# Mutations in a minibinder against the ribosomal maturation protein DarP

The target was DarP, a dual-action ribosomal maturation protein from Pseudomonadota: MSNIFNNQNEDEVSTEISKTKRKEQMNDLQDLGIELVKLGKEKLAKLDLPSYLLDAIKEAQRLTANGAIRRQYQYIGKLMRKEIDADDLRKKIAYLNGDSIEATRNFHLAEKWRDKLLETDSALDEFITEYSGFDIGELRSLLRTVRREREHQQNKNFTKLFRLIKVIIEGGQQ

The starting binder was an 80-residue miniprotein: PFEELSPEMFIGYPMAARILKRSGGDPEKIQEARDVIRNYEEFLNDPDYEYYDEEDYEEDEEDFQEFLEENQEELKILLQ

This is the structural model for those sequences.
């Protein structure tokens, strides 16, 4: 006698949970698509998106009427349900925006190596044992330039050095 | 005029027309533009999406007339 309400409620709740879960998945993909629309051209190029999706994203970036934009977001959300690995894409976006543990780690690691490389000549030998696939001469030349600039209280290439080291860390780790 | 076309059918046609304008006649790009139309028509018929509002439709109608004037050659290709 006590289970009749539970069975009806369980069936009703189970059905609502399924509909709610489906709607949440659709909204999550649409939100992911909106994040893509908000990315700049440089970041979008790094994601290697399919042409059909990239074209739709670029169209959304051009629209100005609110209704057209809302419909384009829904269209992008539908396209995202195809052959897109949403979890992989979220990780890539978080990295590009600096919102990942890996991005934060690489930022601080690049700062640490930059300072170490500027401080001692032996640090370059250590860096080469850790990383490969880069132009050692380019890095050595840039280190020399930045050291000379700092003797004259200049920082023209300080950020360029950091970016070079960061790219090496991101792509050259053995 | 393209008498069988309505603003709601052509909301996505600007994307296809842009692909055609940059295509240089490449058959692969022309097919890509037709695929865009097919995908958009599937979206328009998808009951999971709610996209029609009278205010939105009125905005689309104005854009539709401008689109027709600017893209007649592309539309001939897309509707073949």
């Amino acid at each position: 006698m006590s289970n009749i309400f539970n069975n009806q409620n369980e069936d009703e709740v189970s059905t609502e949970i399924s509909k709610t879960k489906r709607k949440e998945q659709m909204n999550d993909l649409q939100d992911l698509g909106i994040e893509l629309v908000k990315l700049g051209k440089e970041k979008l190029a790094k994601l290697d998106l399919p042409s059909y999706l990239l074209d739709a994203i670029k169209e959304a970036q051009r629209l100005t009427a609110n209704g057209a934009i809302r419909r384009q977001y829904q269209y992008i959300g539908k396209l995202m349900r195809k052959e897109i690995d949403a979890d992989d894409l979220r990780k890539k976006i978080a990295y590009l925006n600096g919102d990942s543990i890996e991005a934060t780690r690489n930022f601080h690691l690049a700062e640490k190596w930059r300072d170490k490389l500027l401080e001692t000549d032996s640090a370059l030998d250590e860096f080469i044992t850790e990383y490969s696939g880069f132009d050692i001469g380019e890095l050595r030349s840039l280190l020399r330039t930045v050291r000379r600039e700092r003797e004259h209280q200049q920082n023209k290439n300080f950020t360029k050095l950091f970016r070079l080291i960061k790219v090496i860390i991101e792509g050259g780790q053995q | 005029p393209f008498e069988e076309l309505s603003p709601e059918m052509f909301i996505g046609y600007p994307m296809a027309a842009r692909i055609l304008k940059r295509s240089g006649g490449d058959p692969e790009k022309i097919q890509e533009a037709r695929d865009v139309i097919r995908n958009y028509e599937e979206f328009l018929n998808d009951p999971d999406y709610e996209y029609y509002d009278e205010e939105d439709y009125e905005e689309d109608e104005e854009d539709f007339q401008e689109f027709l004037e600017e893209n007649q050659e592309e539309l001939k290709i897309l509707l073949q």

The site was mostly helical and rich in basic residues, including target Arg70, Arg71, Lys78, Arg81 and Lys82. These lay around Gln74 and Tyr75, with acidic Asp55 and Glu59 to one side. All structures and binding effects were computed, not measured, and may be mistaken.

Each round introduced two mutations into the binder and compared the result with the parent sequence, the best design up to that point.

## Round 1: aspartate 48 to alanine, glutamate 59 to aspartate

With Ala48 and Asp59, the binder's predicted affinity fell. Loop residue Asp48 had formed a salt bridge with target Arg22 and packed against Met26, while binder Glu59 had only grazed the target. The variant could not be placed reliably. Alanine cannot form that bridge, which may explain the decline.

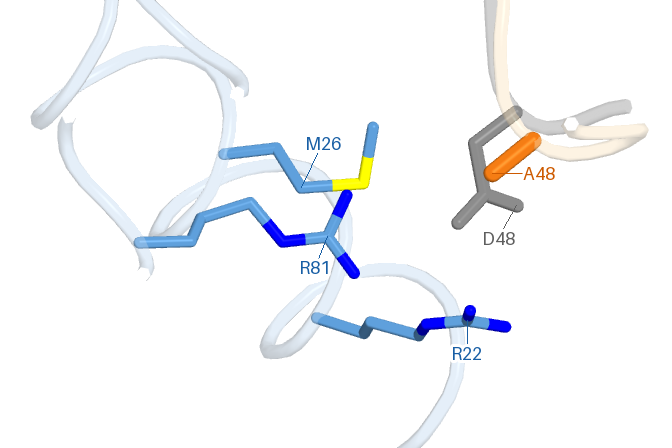
Aspartate 48 to alanine laid onto the earlier pose, with the old side chain gray, the new one orange, and target Arg22, Met26 and Arg81 blue. Here and below, any dashes link polar atoms that lie close in one sampled model; the discussion ignores those that don't recur across predictions.

## Round 2: glutamate 42 to tyrosine, tyrosine 49 to tryptophan

For the Tyr42/Trp49 variant, modelled binding deteriorated sharply. Tyr49, in the loop, had lain against target Met26, Gln74 and Lys78 and hydrogen-bonded to Arg81; Glu42 had just reached Lys78. No dependable pose emerged. Tryptophan is larger and lacks the hydroxyl, although losing a negative charge near the lysine may also have mattered.

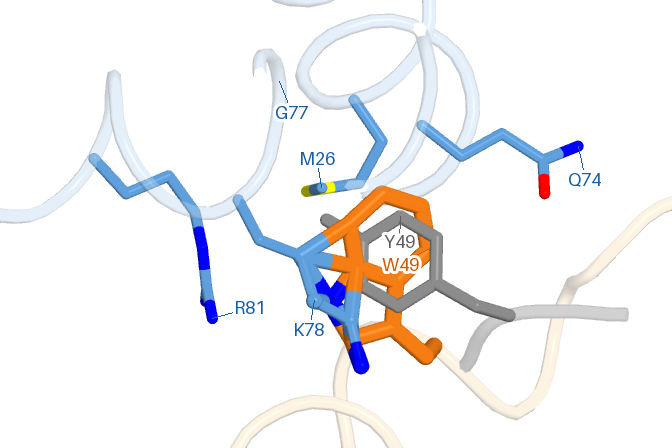
Tyrosine 49 to tryptophan, with target Met26, Gln74, Lys78 and Arg81.

## Round 3: methionine 15 to alanine, aspartate 48 to isoleucine

The predicted verdict on Ala15 with Ile48 was unfavorable, and the pose was uncertain. Met15, in helix 1, had covered target Ala56, Glu59 and Tyr75. Alanine probably left that patch unfilled, while isoleucine could not replace the salt bridge to target Arg22.

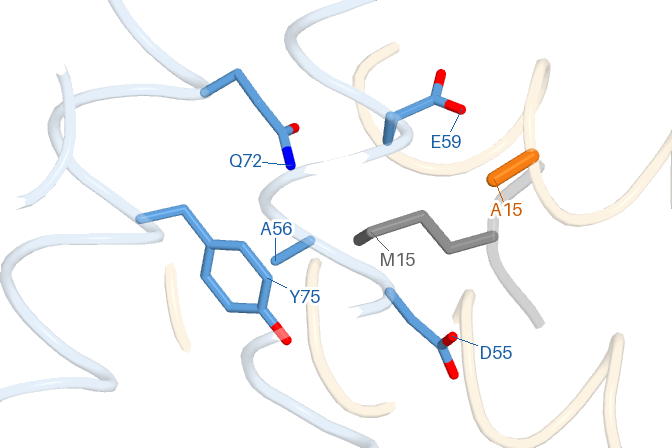
Methionine 15 to alanine, with target Ala56, Glu59 and Tyr75.

## Round 4: tyrosine 40 to phenylalanine, phenylalanine 43 to tyrosine

With Phe40 and Tyr43, computed affinity dropped steeply. Both original helix 2 rings had rested on target Tyr75, and Phe43 also on Gln74 and Lys78. The variant had no trustworthy pose. Burying a new hydroxyl at position 43 may have been costly, but its effect was not separated from removing one at position 40.

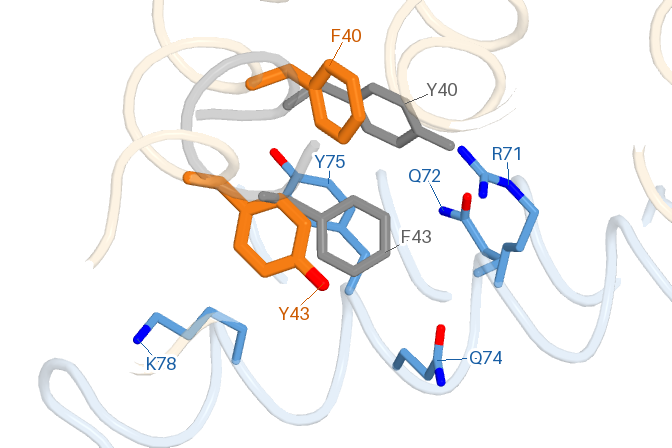
Phenylalanine 43 to tyrosine and tyrosine 40 to phenylalanine, with target Gln74, Tyr75 and Lys78.

## Round 5: tyrosine 40 to leucine, aspartate 56 to tyrosine

For the Leu40/Tyr56 variant, binding was predicted to be much weaker, with no settled placement. Asp56, in helix 3, had sat against target Gly67 and paired with Arg70. Tyrosine removed the charge and may have been too bulky there, while leucine changed the side chain facing target Tyr75.

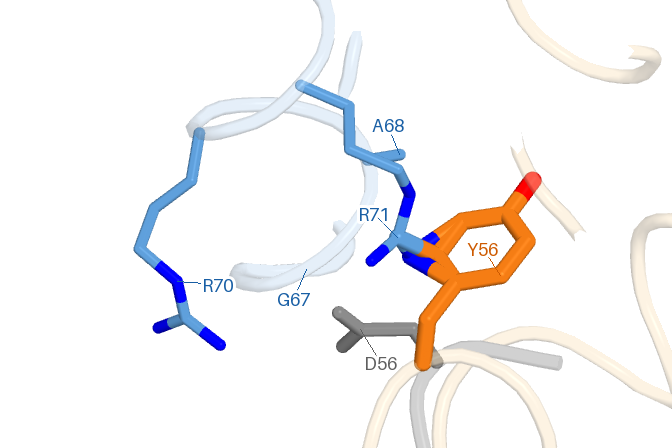
Aspartate 56 to tyrosine, with target Gly67 and Arg70.

## Round 6: phenylalanine 64 to leucine, glutamine 72 to leucine

For Leu64 with Leu72, the computed verdict was favorable, and the variant became the parent sequence. Neither helix 3 position touched the target steadily, before or after. Elsewhere, binder Ile19 gained packing on target Asp55, and binder Tyr57 on Ala68. Leucine suits helices, so the benefit may have come indirectly through the binder's fold.

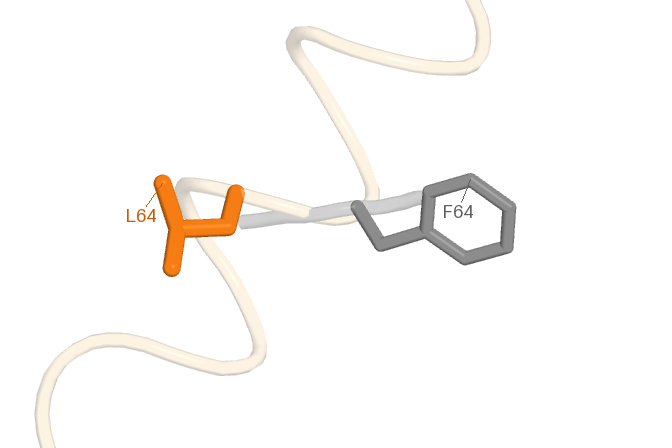
Phenylalanine 64 to leucine, with no target residue close enough to draw.

## Round 7: phenylalanine 43 to isoleucine, glutamate 50 to glutamine

With Ile43 and Gln50, predicted affinity fell heavily and no reliable complex was obtained. Phe43 had spanned target Arg71, Gln74, Tyr75 and Lys78, a surface that branched isoleucine probably could not cover like a flat ring. Glu50 had bonded to Gln74 through the backbone, which glutamine could in principle also do.

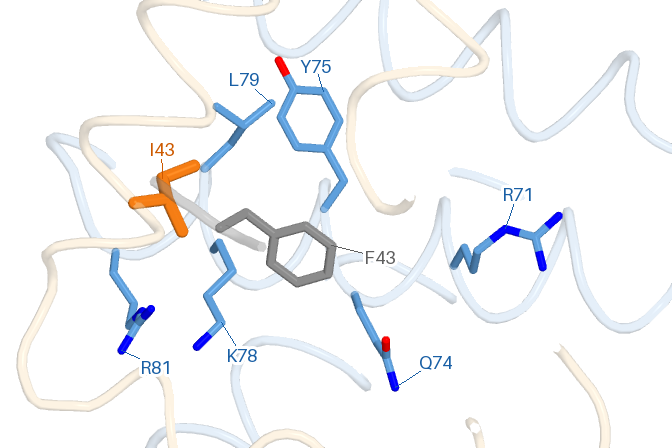
Phenylalanine 43 to isoleucine, with target Arg71, Gln74, Tyr75 and Lys78.

## Round 8: isoleucine 11 to valine, aspartate 56 to asparagine

For the Val11/Asn56 variant, modelled binding worsened greatly, and the pose was unresolved. In the parent sequence, Ile11 only brushed target Glu59, Ala68 and Gln72, and Asp56 packed on Gly67. These modest contacts did not explain so large a loss, though removing a negative charge near target Arg70 may have contributed.

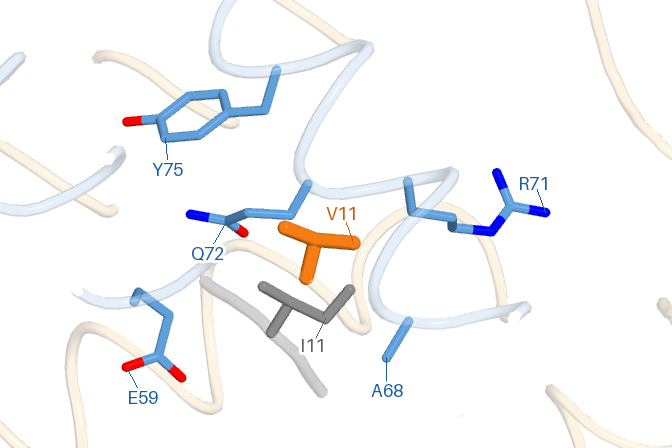
Isoleucine 11 to valine, with target Glu59, Ala68 and Gln72.

## Round 9: phenylalanine 43 to tyrosine, tyrosine 49 to lysine

The prediction for Tyr43 with Lys49 was strongly unfavorable, with no credible pose. Both original rings had packed on target Gln74 and Lys78. Lysine gave up an aromatic surface and would probably be repelled by target Lys78 and Arg81, while position 43 again acquired a hydroxyl.

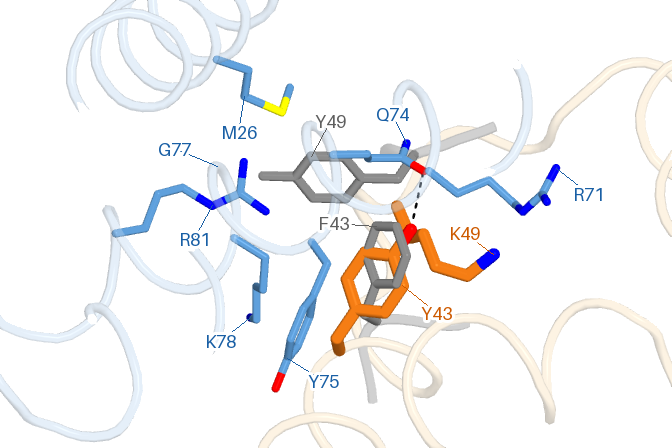
Phenylalanine 43 to tyrosine and tyrosine 49 to lysine, with target Gln74, Tyr75, Lys78 and Arg81.

## Round 10: proline 14 to leucine, glutamate 50 to aspartate

With Leu14 and Asp50, predicted affinity rose, and both were carried forward. Leucine, like proline, only skimmed target Glu59, and position 50 lost its backbone hydrogen bond to Gln74.

The pose shifted. Binder Pro7 and Glu8 now packed on target Arg71, with Glu8 adding a salt bridge. Binder Met15 left target Tyr75, Ile19 left Asp55, and Tyr49 lost its bond to Arg81. Replacing proline may have regularized helix 1, but neither mutation was tested alone.

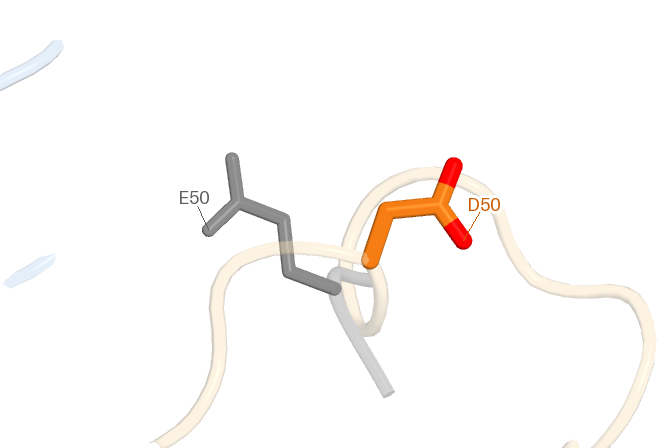
Glutamate 50 to aspartate, with the old binder laid onto the new pose and no target residue close enough to draw.

## Round 11: tyrosine 49 to tryptophan, phenylalanine 67 to tyrosine

For the Trp49/Tyr67 variant, computed binding deteriorated. Tryptophan still packed on target Gln74, and tyrosine kept the contacts of Phe67 with target Leu63, Ala65 and Ala68, so the contacts offered no explanation. A hydroxyl may have been poorly suited to that nonpolar patch.

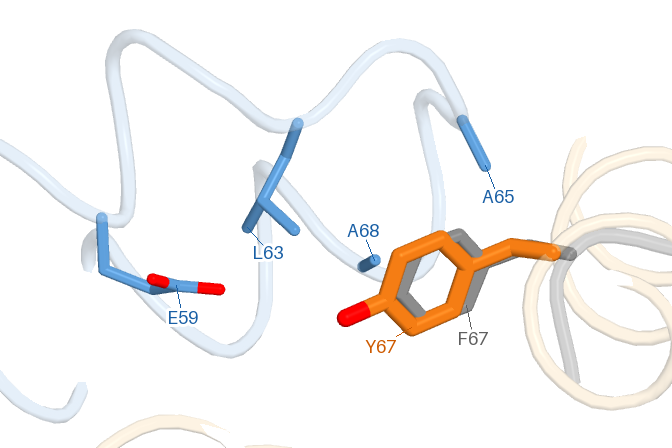
Phenylalanine 67 to tyrosine, with target Leu63, Ala65 and Ala68.

## Round 12: glutamate 32 to glycine, aspartate 60 to glycine

For Gly32 with Gly60, the predicted verdict was neutral, and the parent sequence stayed. Gly32 removed a like-charge approach to target Asp55. Gly60 exchanged packing on target Asn66 and a salt bridge with Arg70 for a hydrogen bond between its backbone and that of Gly67. These changes, with others elsewhere, may have cancelled out.

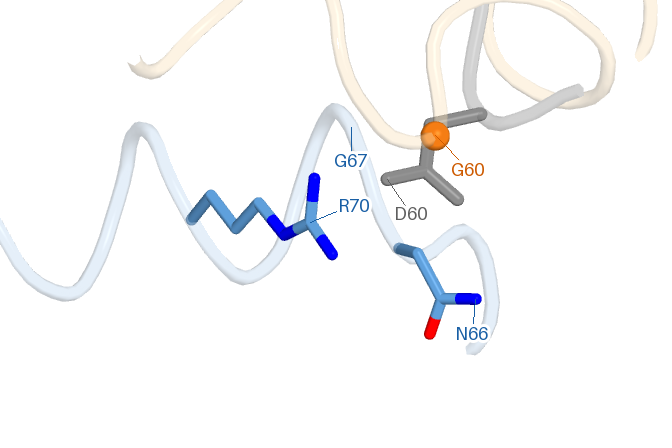
Aspartate 60 to glycine, with target Asn66, Gly67 and Arg70.

## Round 13: methionine 15 to glutamate, phenylalanine 43 to tyrosine

With Glu15 and Tyr43, modelled affinity fell sharply and the binder's placement became doubtful. Met15 had packed on target Asp55, Ala56 and Glu59, so glutamate would put a negative charge beside two others. Tyr43 had also featured in earlier large losses, and either mutation could have been responsible.

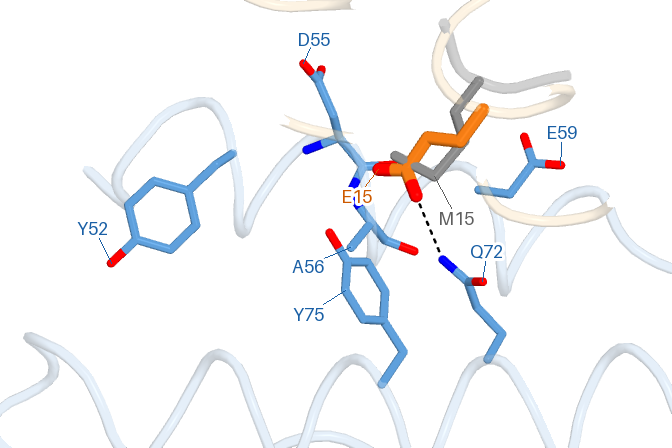
Methionine 15 to glutamate, with target Asp55, Ala56 and Glu59.

## Round 14: arginine 38 to glutamine, glutamate 55 to aspartate

For the Gln38/Asp55 variant, predicted binding persisted essentially unchanged, and neither mutation was kept. Both positions lacked steady target contacts before and after. Binder Asn39 gained packing on target Leu79, and Asp60 a hydrogen bond to Asn66, without evident benefit.

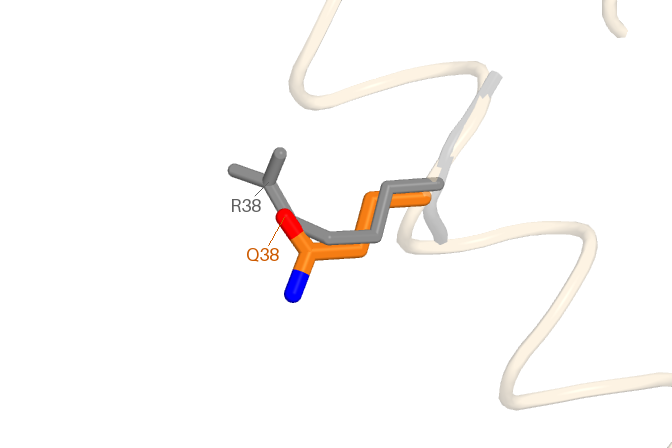
Arginine 38 to glutamine, with no target residue close enough to draw.

## Round 15: aspartate 48 to tyrosine, tyrosine 49 to tryptophan

The computed verdict on Tyr48 with Trp49 was unfavorable. Asp48 had formed salt bridges with target Arg22 and Arg81 and touched Met26, whereas tyrosine only packed on Arg22. Trp49 extended its position's contacts from target Gln74 to Met26, Gly77 and Lys78. The extra packing apparently did not make up for the lost charge pairs.

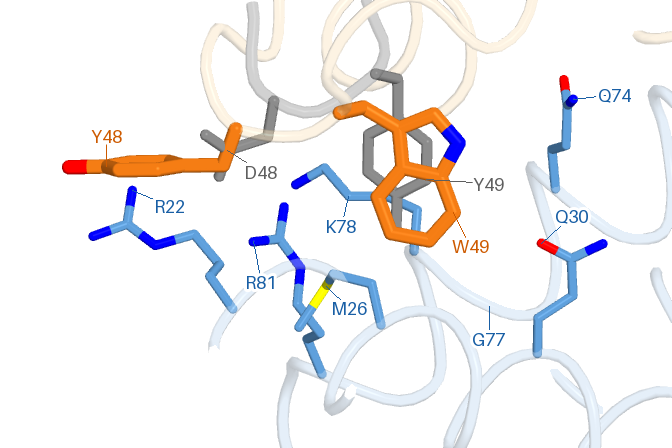
Tyrosine 49 to tryptophan and aspartate 48 to tyrosine, with target Arg22, Met26, Gln74, Lys78 and Arg81.

## Round 16: asparagine 39 to aspartate, glutamate 61 to phenylalanine

With Asp39 and Phe61, predicted affinity stayed about level, and the parent sequence was retained. Position 39 traded packing on target Tyr75 and a hydrogen bond to Lys82 for a salt bridge with that lysine. Phe61 lost the bridge that Glu61 had made with target Arg71, plausibly offsetting the new one.

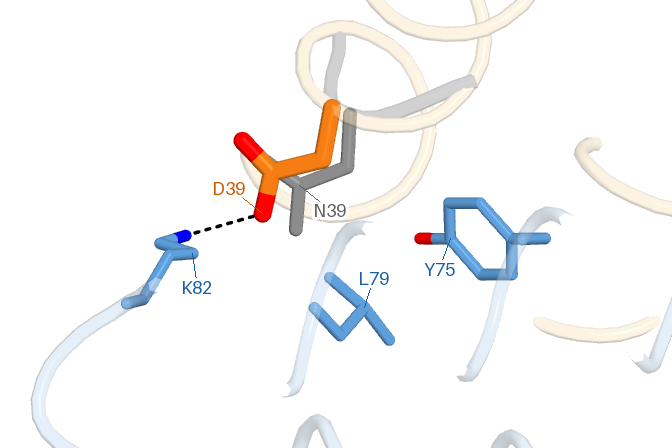
Asparagine 39 to aspartate, with target Tyr75, Leu79 and Lys82.

## Round 17: isoleucine 19 to valine, tyrosine 40 to lysine

For the Val19/Lys40 variant, modelled binding was largely unaltered, and the pair was not adopted. Valine, like isoleucine, lightly touched target Asp55. Lysine preserved both the hydrogen bond to target Gln72 and the packing on Tyr75, suggesting that a long chain with a polar tip could stand in for tyrosine.

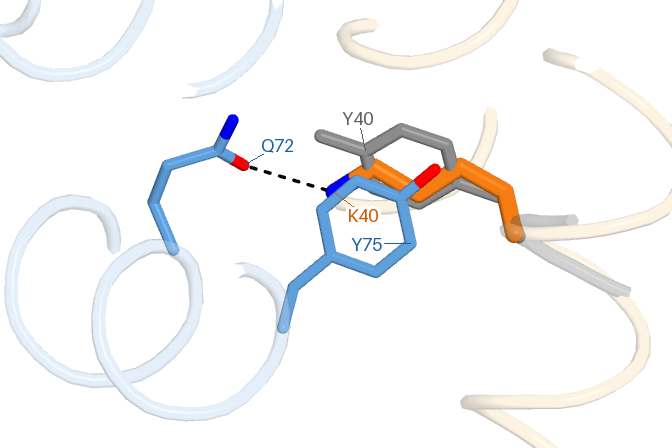
Tyrosine 40 to lysine, with target Gln72 and Tyr75.

## Round 18: leucine 44 to valine, glutamate 74 to leucine

For Val44 with Leu74, the predicted verdict was favorable, and both were kept. Neither position had contacted the target steadily, and afterwards only Val44 grazed Arg71. Binder Met15 gained packing on target Tyr75, Arg18 on Glu59, and Phe43 on Arg71, while Pro7 and Glu8 lost their Arg71 contacts. The benefit probably arose indirectly, from a reseating of the helices.

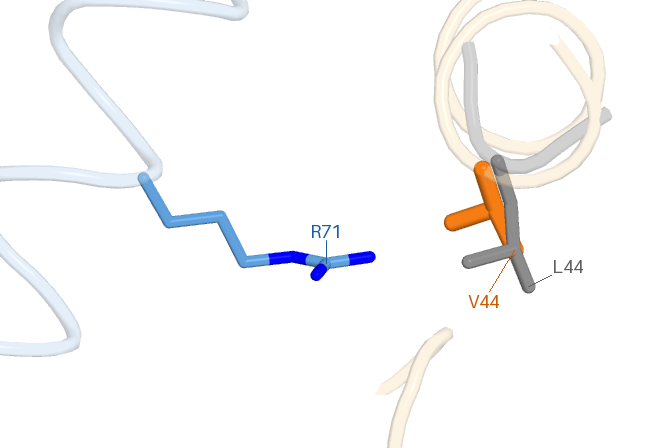
Leucine 44 to valine, with target Arg71.

## The final design

The best design carried the mutations of rounds 6, 10 and 18. It was predicted to bind far better than the starting binder, with a confidently modelled interface.

Final sequence: PFEELSPEMFIGYLMAARILKRSGGDPEKIQEARDVIRNYEEFVNDPDYDYYDEEDYEEDEEDLQEFLEENLELLKILLQ

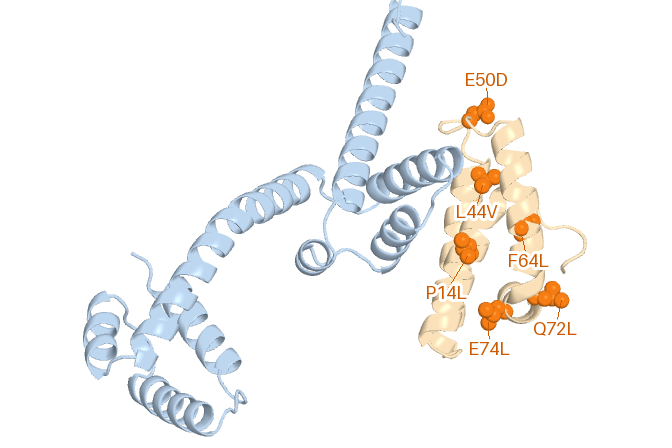
The final complex, with the target pale blue, the binder pale orange, and side chains that differ from the start as orange spheres.

## What the target wants from a binder

The predictions favored a hydrophobic center around target Tyr75, with paired charges at its edges. Because mutations came in pairs, preferences at single positions remain inferences.

In the center, they favored binder Phe43 across target Arg71, Gln74, Tyr75 and Lys78, Met15 over Ala56, Glu59 and Tyr75, and Tyr49 against Met26, Gln74 and Lys78, bonded to Arg81. Binder position 40 accepted tyrosine or lysine, and position 39 asparagine or aspartate facing target Lys82.

At the edges, binder Asp46, Asp48 and Asp56 paired with target Lys78, Arg22 and Arg70, respectively, while binder Arg18 and Arg22 met target Glu59 and Asp55.

The predictions argued against replacing binder Phe43 or Tyr49, even with another aromatic residue, against shrinking or charging Met15, and against neutralizing Asp48 or Asp56. The modelled gains came from keeping those residues while changing peripheral positions, each time including a new leucine in a helix.